The surface this nanobody covers is a largely helical, acidic patch with a few hydrophobic side chains among the charges. It belongs to an integrase zinc-binding domain-containing protein from Rhizopus, and the sequence used may be just one domain of it.

Target sequence: MMMPADLMTPAPEDRQKLLMDTHLEGHRGAQAIVTALHSDGIHWTKLKEDALEIIRSCPDCQKFNIAKHGYNCCRTVTDCS

Starting nanobody: QVQLVESGGGLVQAGGSLRLSCAASRRISSYFYMAWFRQAPGKEREFVAKIRSSDGTTTYGDSVKGRFTISRDNAEYLVYLQMDSLKPEDTAVYYCAARLGARDYTSDRRFHYWGQGTQVTVSS

A model of the two together, with the target as the first chain:
Amino acid sequence: MMMPADLMTPAPEDRQKLLMDTHLEGHRGAQAIVTALHSDGIHWTKLKEDALEIIRSCPDCQKFNIAKHGYNCCRTVTDCS
Amino acid sequence: QVQLVESGGGLVQAGGSLRLSCAASRRISSYFYMAWFRQAPGKEREFVAKIRSSDGTTTYGDSVKGRFTISRDNAEYLVYLQMDSLKPEDTAVYYCAARLGARDYTSDRRFHYWGQGTQVTVSS
Repeated sequence: MMMPADLMTPAPEDRQKLLMDTHLEGHRGAQAIVTALHSDGIHWTKLKEDALEIIRSCPDCQKFNIAKHGYNCCRTVTDCS
Repeated sequence: QVQLVESGGGLVQAGGSLRLSCAASRRISSYFYMAWFRQAPGKEREFVAKIRSSDGTTTYGDSVKGRFTISRDNAEYLVYLQMDSLKPEDTAVYYCAARLGARDYTSDRRFHYWGQGTQVTVSS
């Protein structure tokens, strides 16, 4: 496991803010979001699943997945690796 | 959902003192860092001070070091900025900010939550 030694688990109400802010910096896919948050000392159970859900609910990513343009969002909602 | 509200701004004479308060809607220990920034008209937002929640370690911008002190109350809902030996160049809108991550940044774009600001005016 390649996580920093001192990880913090944020309160549940901060998690959507963290995920969305990280995603909107270039509409990154789920693994890139996880990597960025780990580098910032942040982790929680189901972090990657929550990142996938944020991407699934992002209106721009929904439009992009239908249009199939070259955004940095996931190519599909379920395959963001 | 997270609210940061600054108070304590006003007009003060050069050489005077002023204490700003930032009221947080949650315990400040919910964040790795609490910070103060300021923005004078026509200038970029400038880092002033920050405090690490875990151990109280403080960091200051070079222009305020030795004159300003960041602190927090024991209940962990208030962050203070004590400003001493004020100069006209300290005139600015002062903002309270919170960072959720552990990286030690002083850049404003690395902070997640922001207050609306309080005006400090230092007259000569």

Residues are numbered sequentially along each chain, not by an antibody scheme. All structures here are computed, and every verdict on binding is a prediction from the modeled interface rather than a measurement.

The binder works mostly through CDR3, which lies against the target's Asp14, Lys17, Leu18 and Asp40, while CDR1 reaches Met8, Glu13 and Asp14. Each mutant is made from, and compared with, the current lead, initially the starting nanobody.

## Mutant 1: position 101

Changing the binder's Gly101 to Lys in CDR3 ranks worse. The glycine only grazes the target's Asp40 and Ile42, and the mutant has no reliable pose. Despite the nearby acid, a long side chain may not fit here.

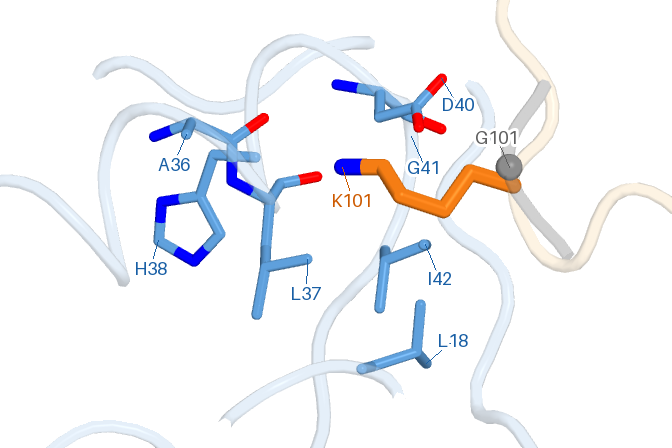
Gly101 to Lys, laid onto the earlier pose near target Leu18, Asp40 and Ile42, with the old side chain gray, the new one orange and target residues blue. Here and below, any dashes link polar atoms that lie close in one sampled model; the text counts only contacts that most of the models share.

## Mutant 2: position 100

With Leu100 to Thr in CDR3, computed binding goes down. Leucine rests against the target's Asp14 and Leu18, whereas the threonine mutant cannot be placed with confidence. A shorter, more polar side chain probably covers Leu18 less well.

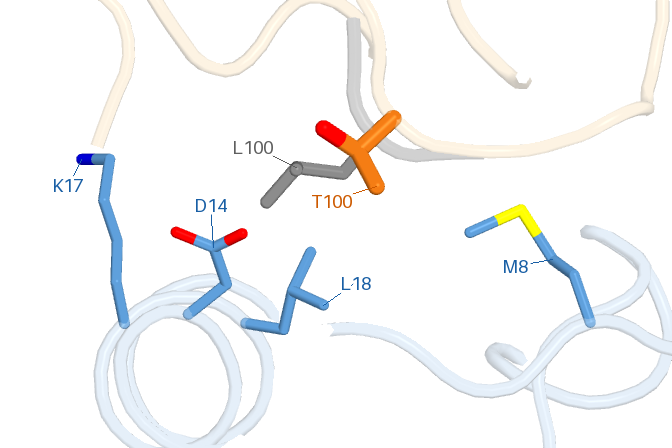
Leu100 to Thr, with target Asp14, Lys17 and Leu18.

## Mutant 3: position 99

Arg99 to Tyr in CDR3 is predicted to be harmless, ranking about level with the current lead. Arginine's salt bridge to the target's Asp40 gives way to a tyrosine that packs against that residue and hydrogen-bonds to its side chain and backbone. The pose shifts, and the backbones of binder Ala102 and Arg103 lose hydrogen bonds to Asp40. Gains and losses seem to cancel, and Arg99 stays.

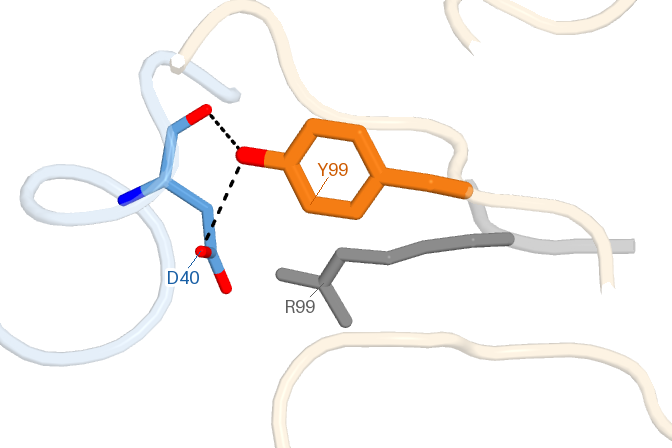
Arg99 to Tyr, with target Asp40.

## Mutant 4: position 100

Leu100 to Ile leaves computed binding about unchanged. Isoleucine keeps the contacts with the target's Asp14 and Leu18 and adds Lys17, though binder Ala102 loses a backbone hydrogen bond to Asp40. A hydrophobic group of similar size apparently does the same job. The edit is not kept.

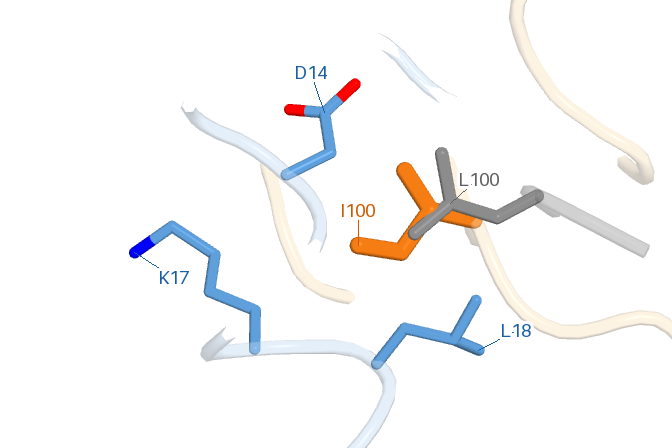
Leu100 to Ile, with target Asp14, Lys17 and Leu18.

## Mutant 5: position 101

The Gly101 to Ser mutant is expected to be a weaker binder. Glycine's light touch on the target's Asp40 and Ile42 is replaced by an uncertain pose. Since even serine is costly, the loop may need glycine's compactness or backbone freedom.

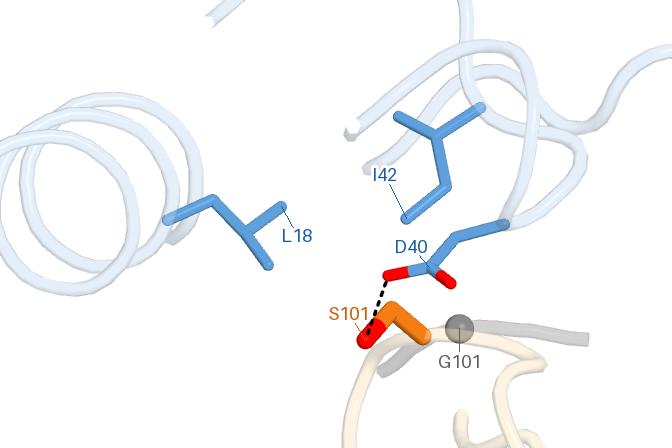
Gly101 to Ser, with target Leu18, Asp40 and Ile42.

## Mutant 6: position 99

Arg99 to Ile ranks far worse. The edit removes the salt bridge to the target's Asp40, and no dependable pose emerges. Unlike tyrosine, isoleucine has no side-chain hydrogen bond to offer the acid, which may explain the difference.

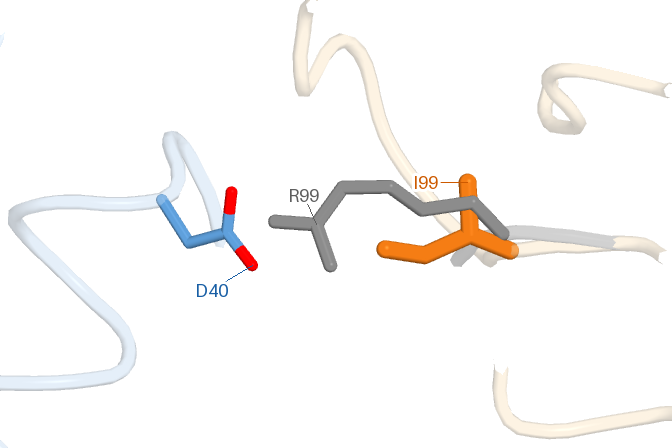
Arg99 to Ile, laid onto the earlier pose beside target Asp40.

## Mutant 7: positions 103 and 113

Together, Arg103 to Tyr and Tyr113 to Gln in CDR3 send computed binding sharply down. In the current lead, Arg103 lies against the target's Asp40 and bonds to it through its backbone, while Tyr113 hydrogen-bonds to Asp14 and leans on Lys17. The mutant's placement is unresolved, and this result alone cannot divide the blame.

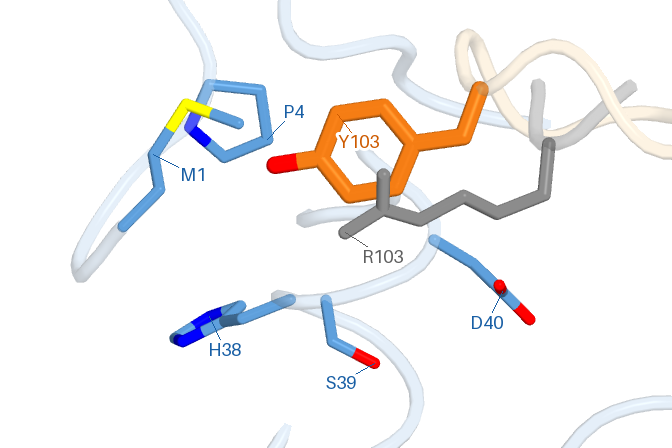
Arg103 to Tyr, with target His38, Ser39 and Asp40.

## Mutant 8: positions 101 and 112

Pairing Gly101 to Asp with His112 to Tyr in CDR3 is predicted to be very harmful. His112 normally packs against the target's Leu18, with a backbone hydrogen bond to Lys17. The mutant yields no trustworthy complex. An acid near the target's Asp40 could be repelled, but the larger ring at 112 may also contribute.

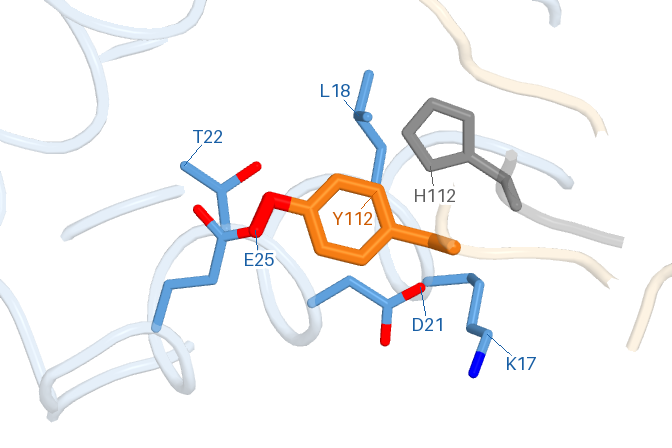
His112 to Tyr, with target Lys17, Leu18 and Asp21.

## Mutant 9: positions 101 and 113

Gly101 to Leu combined with Tyr113 to Val ranks worse, with no settled pose. Leucine adds bulk where glycine just brushes the target, and valine cannot make tyrosine's hydrogen bond to the target's Asp14. Either could account for the loss.

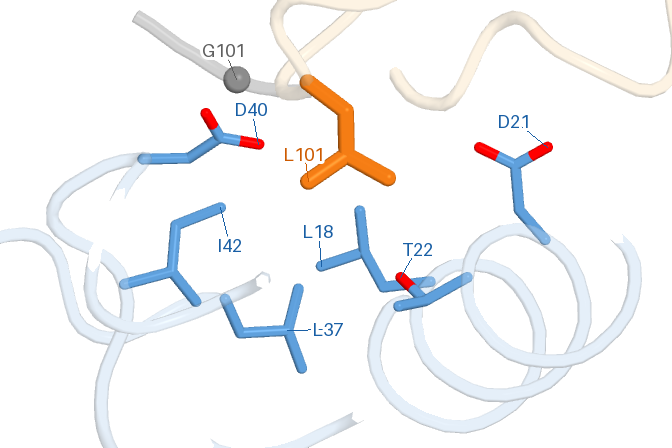
Gly101 to Leu, with target Leu18, Asp40 and Ile42.

## Mutant 10: position 26

Changing Arg26 to Tyr in CDR1 lowers computed binding. Arginine packs against the target's Glu13 and forms salt bridges with Glu13 and Asp14. The tyrosine mutant does not dock convincingly, suggesting that these neighboring acids favor a positive partner.

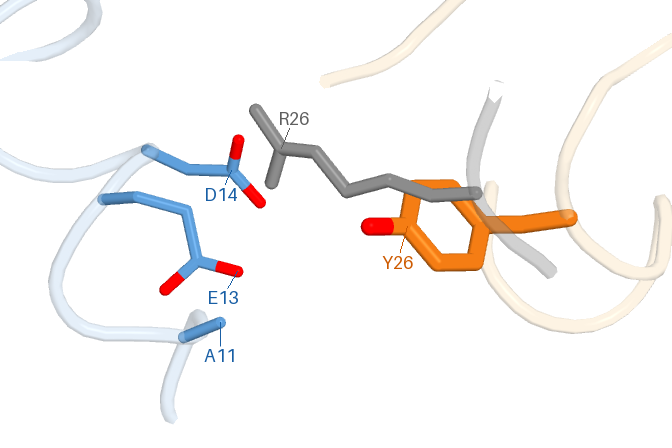
Arg26 to Tyr, with target Ala11, Glu13 and Asp14.

## Mutant 11: position 113

On its own, Tyr113 to Gln is expected to give a weaker binder, and its pose is uncertain. Glutamine can hydrogen-bond, but probably lacks the reach and flat surface that let tyrosine engage the target's Asp14 and Lys17 together. The drop is smaller than in mutant 7, suggesting that Arg103 to Tyr added to the damage there.

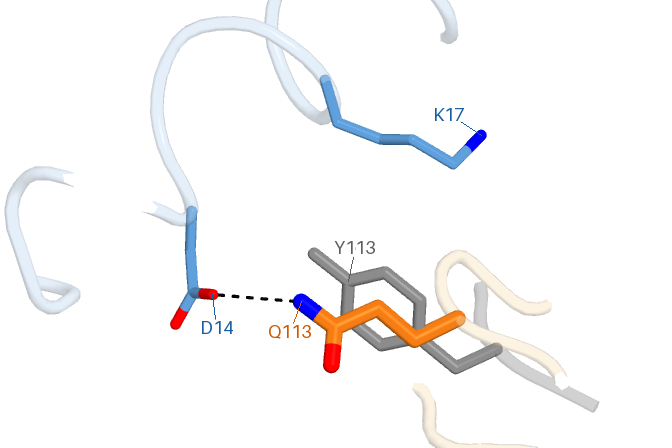
Tyr113 to Gln, with target Asp14 and Lys17.

## Mutant 12: positions 30 and 103

Ser30 to Arg in CDR1, together with Arg103 to Trp, is predicted to be harmful. Ser30 has only a glancing contact with the target's Met8, whereas Arg103 sits against Asp40. Losing a positive charge beside that acid is a plausible cause, but the mutant has no reliable pose and neither edit is tested alone.

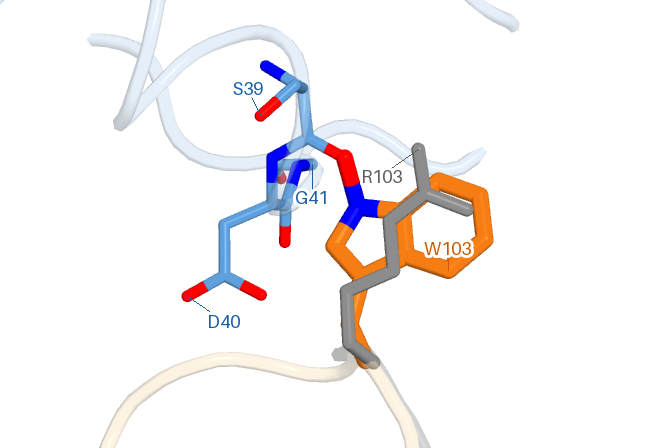
Arg103 to Trp, with target Ser39, Asp40 and Gly41.

## Mutant 13: position 112

His112 to Met ranks worse. Methionine might seem suited to histidine's place against the target's Leu18, yet the complex cannot be modeled confidently. With the target's Lys17 and Asp21 close by, the position may prefer a polar side chain.

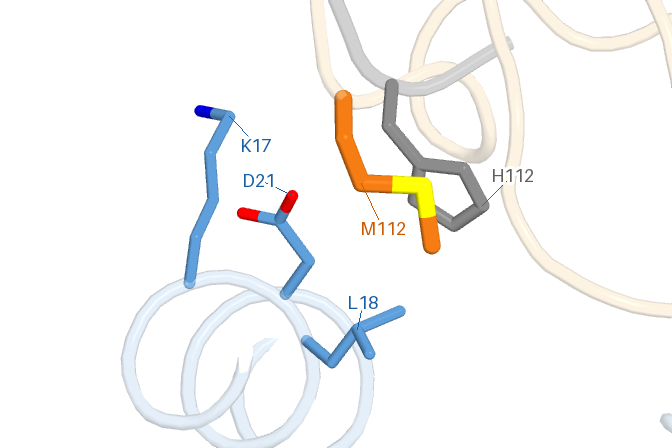
His112 to Met, with target Lys17, Leu18 and Asp21.

## Mutant 14: position 102

With Ala102 to Arg in CDR3, computed binding goes up. Arginine preserves alanine's backbone hydrogen bonds to the target's Asp40 and also packs against that residue, while binder His112 gains contact with Asp21. The added contact, and perhaps the positive charge on an acidic surface, may explain the gain. This mutant becomes the current lead.

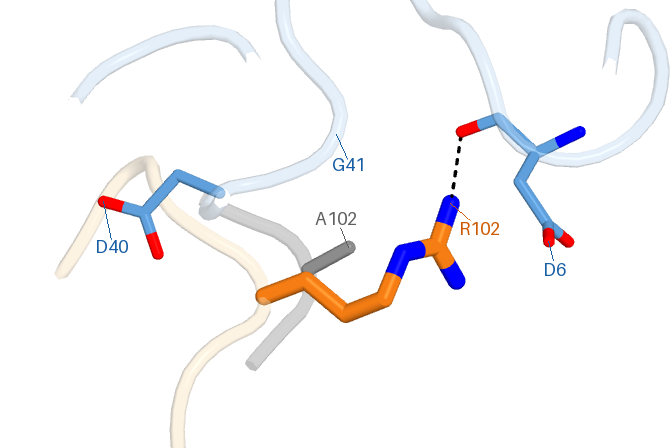
Ala102 to Arg, with target Asp6, Asp40 and Gly41.

## Mutant 15: position 100

The Leu100 to His mutant is expected to be a much weaker binder. Leucine's fit against the target's Asp14 and Leu18 gives way to an unresolved pose. With threonine also costly and isoleucine tolerated, the site appears to favor a nonpolar, aliphatic side chain.

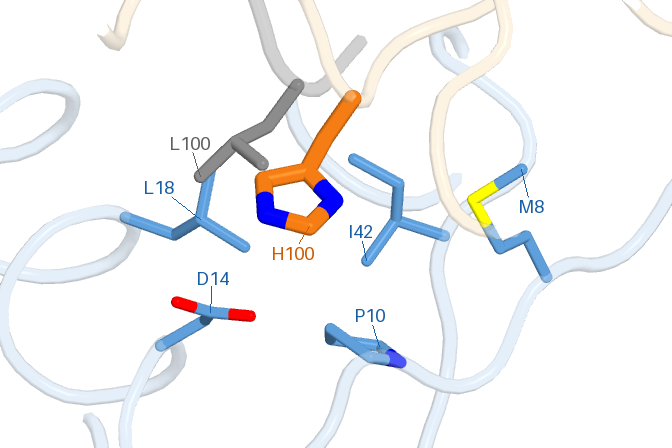
Leu100 to His, with target Met8, Asp14, Leu18 and Ile42.

## Mutant 16: position 99

Computed binding falls steeply with Arg99 to Met. Methionine is long and flexible but cannot replace the salt bridge to the target's Asp40, and no convincing pose is found. Across the variants here, a charged or hydrogen-bonding tip seems to be what matters.

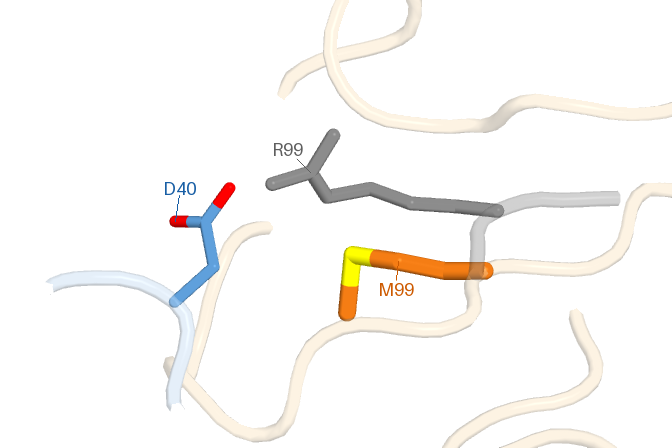
Arg99 to Met, with target Asp40.

## Mutant 17: positions 32 and 53

Phe32 to Lys in CDR1, along with Ser53 to Thr in CDR2, ranks better. Lysine packs against the target's Met8 as phenylalanine does, and neither residue at 53 touches the target consistently. The contacts do not explain the gain, and neither edit can be credited alone. Both join Arg102 in the current lead.

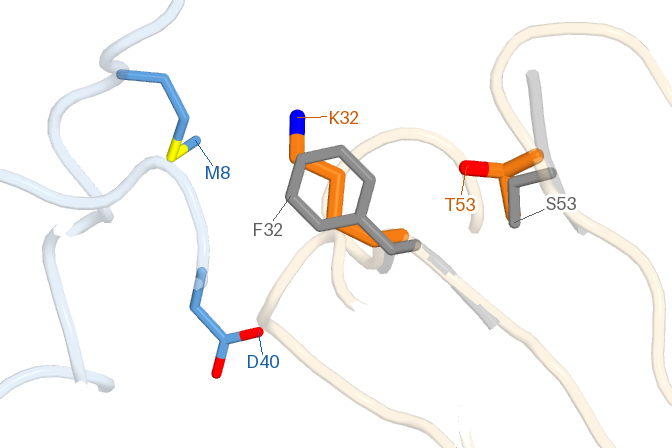
Phe32 to Lys and Ser53 to Thr, with target Met8 and Asp40.

## Mutant 18: positions 110 and 112

Arg110 to Lys and His112 to Asn, both in CDR3, are predicted to be helpful as a pair. Lysine keeps arginine's salt bridge to the target's Glu25 and adds packing against it. Asparagine retains histidine's packing and backbone hydrogen bond with Lys17, gives up Leu18, and hydrogen-bonds to Asp21 where histidine only packs. Binder Arg102 loses its backbone hydrogen bond to the Asp40 side chain. A better polar fit may outweigh these losses, though the edits' shares are unknown. Both are kept.

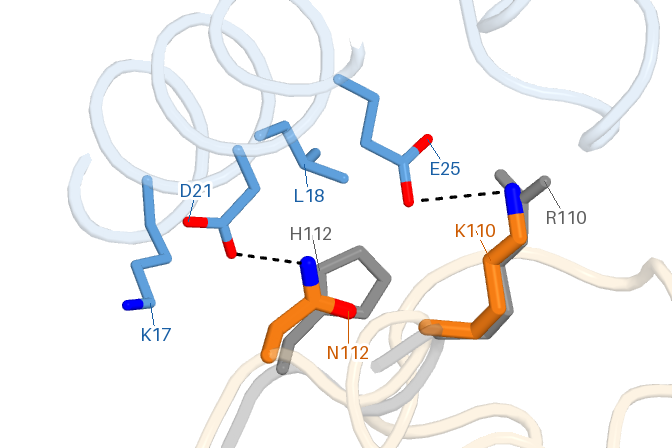
His112 to Asn and Arg110 to Lys, with target Lys17, Leu18, Asp21 and Glu25.

## What the predictions favor

The best design overall is mutant 18, which carries Phe32 to Lys, Ser53 to Thr, Ala102 to Arg, Arg110 to Lys and His112 to Asn. It ranks far better than the start, and its predicted interface is confident.

Final nanobody: QVQLVESGGGLVQAGGSLRLSCAASRRISSYKYMAWFRQAPGKEREFVAKIRTSDGTTTYGDSVKGRFTISRDNAEYLVYLQMDSLKPEDTAVYYCAARLGRRDYTSDRKFNYWGQGTQVTVSS

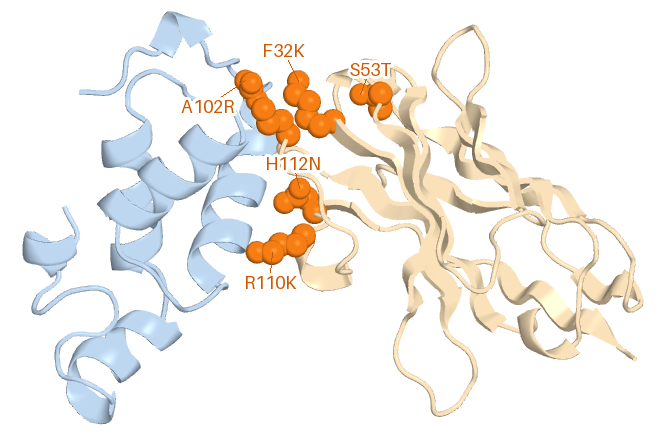
The final complex, with the target pale blue, the binder pale orange and side chains that differ from the start as orange spheres.

The predictions favor a binder that meets this target's acids with positive or hydrogen-bonding groups, above all around Asp40. In the final model, binder Arg99 and Arg103 form salt bridges with it, and Arg102 pairs with it backbone to backbone. Arg102 also hydrogen-bonds to the target's backbone at Asp6, and Arg103 does so at Ala36. Elsewhere, binder Arg26 pairs with Glu13 and Asp14, and Lys110 with Glu25.

Along the target's stretch from Asp14 to Asp21, the models favor leucine or isoleucine at binder position 100 to cover Leu18, and tyrosine at 113 to span Asp14 and Lys17. At 112 they point to a compact polar residue, though asparagine is tested only alongside Lys110.

Edits to avoid, on these predictions, are nonpolar side chains at 99, polar ones at 100, methionine at 112, and the loss of Arg26 or Tyr113. Aromatic residues at 103 are also suspect, although they appear only in paired edits. Position 101 is best left as glycine, since every mutant that replaces it ranks worse.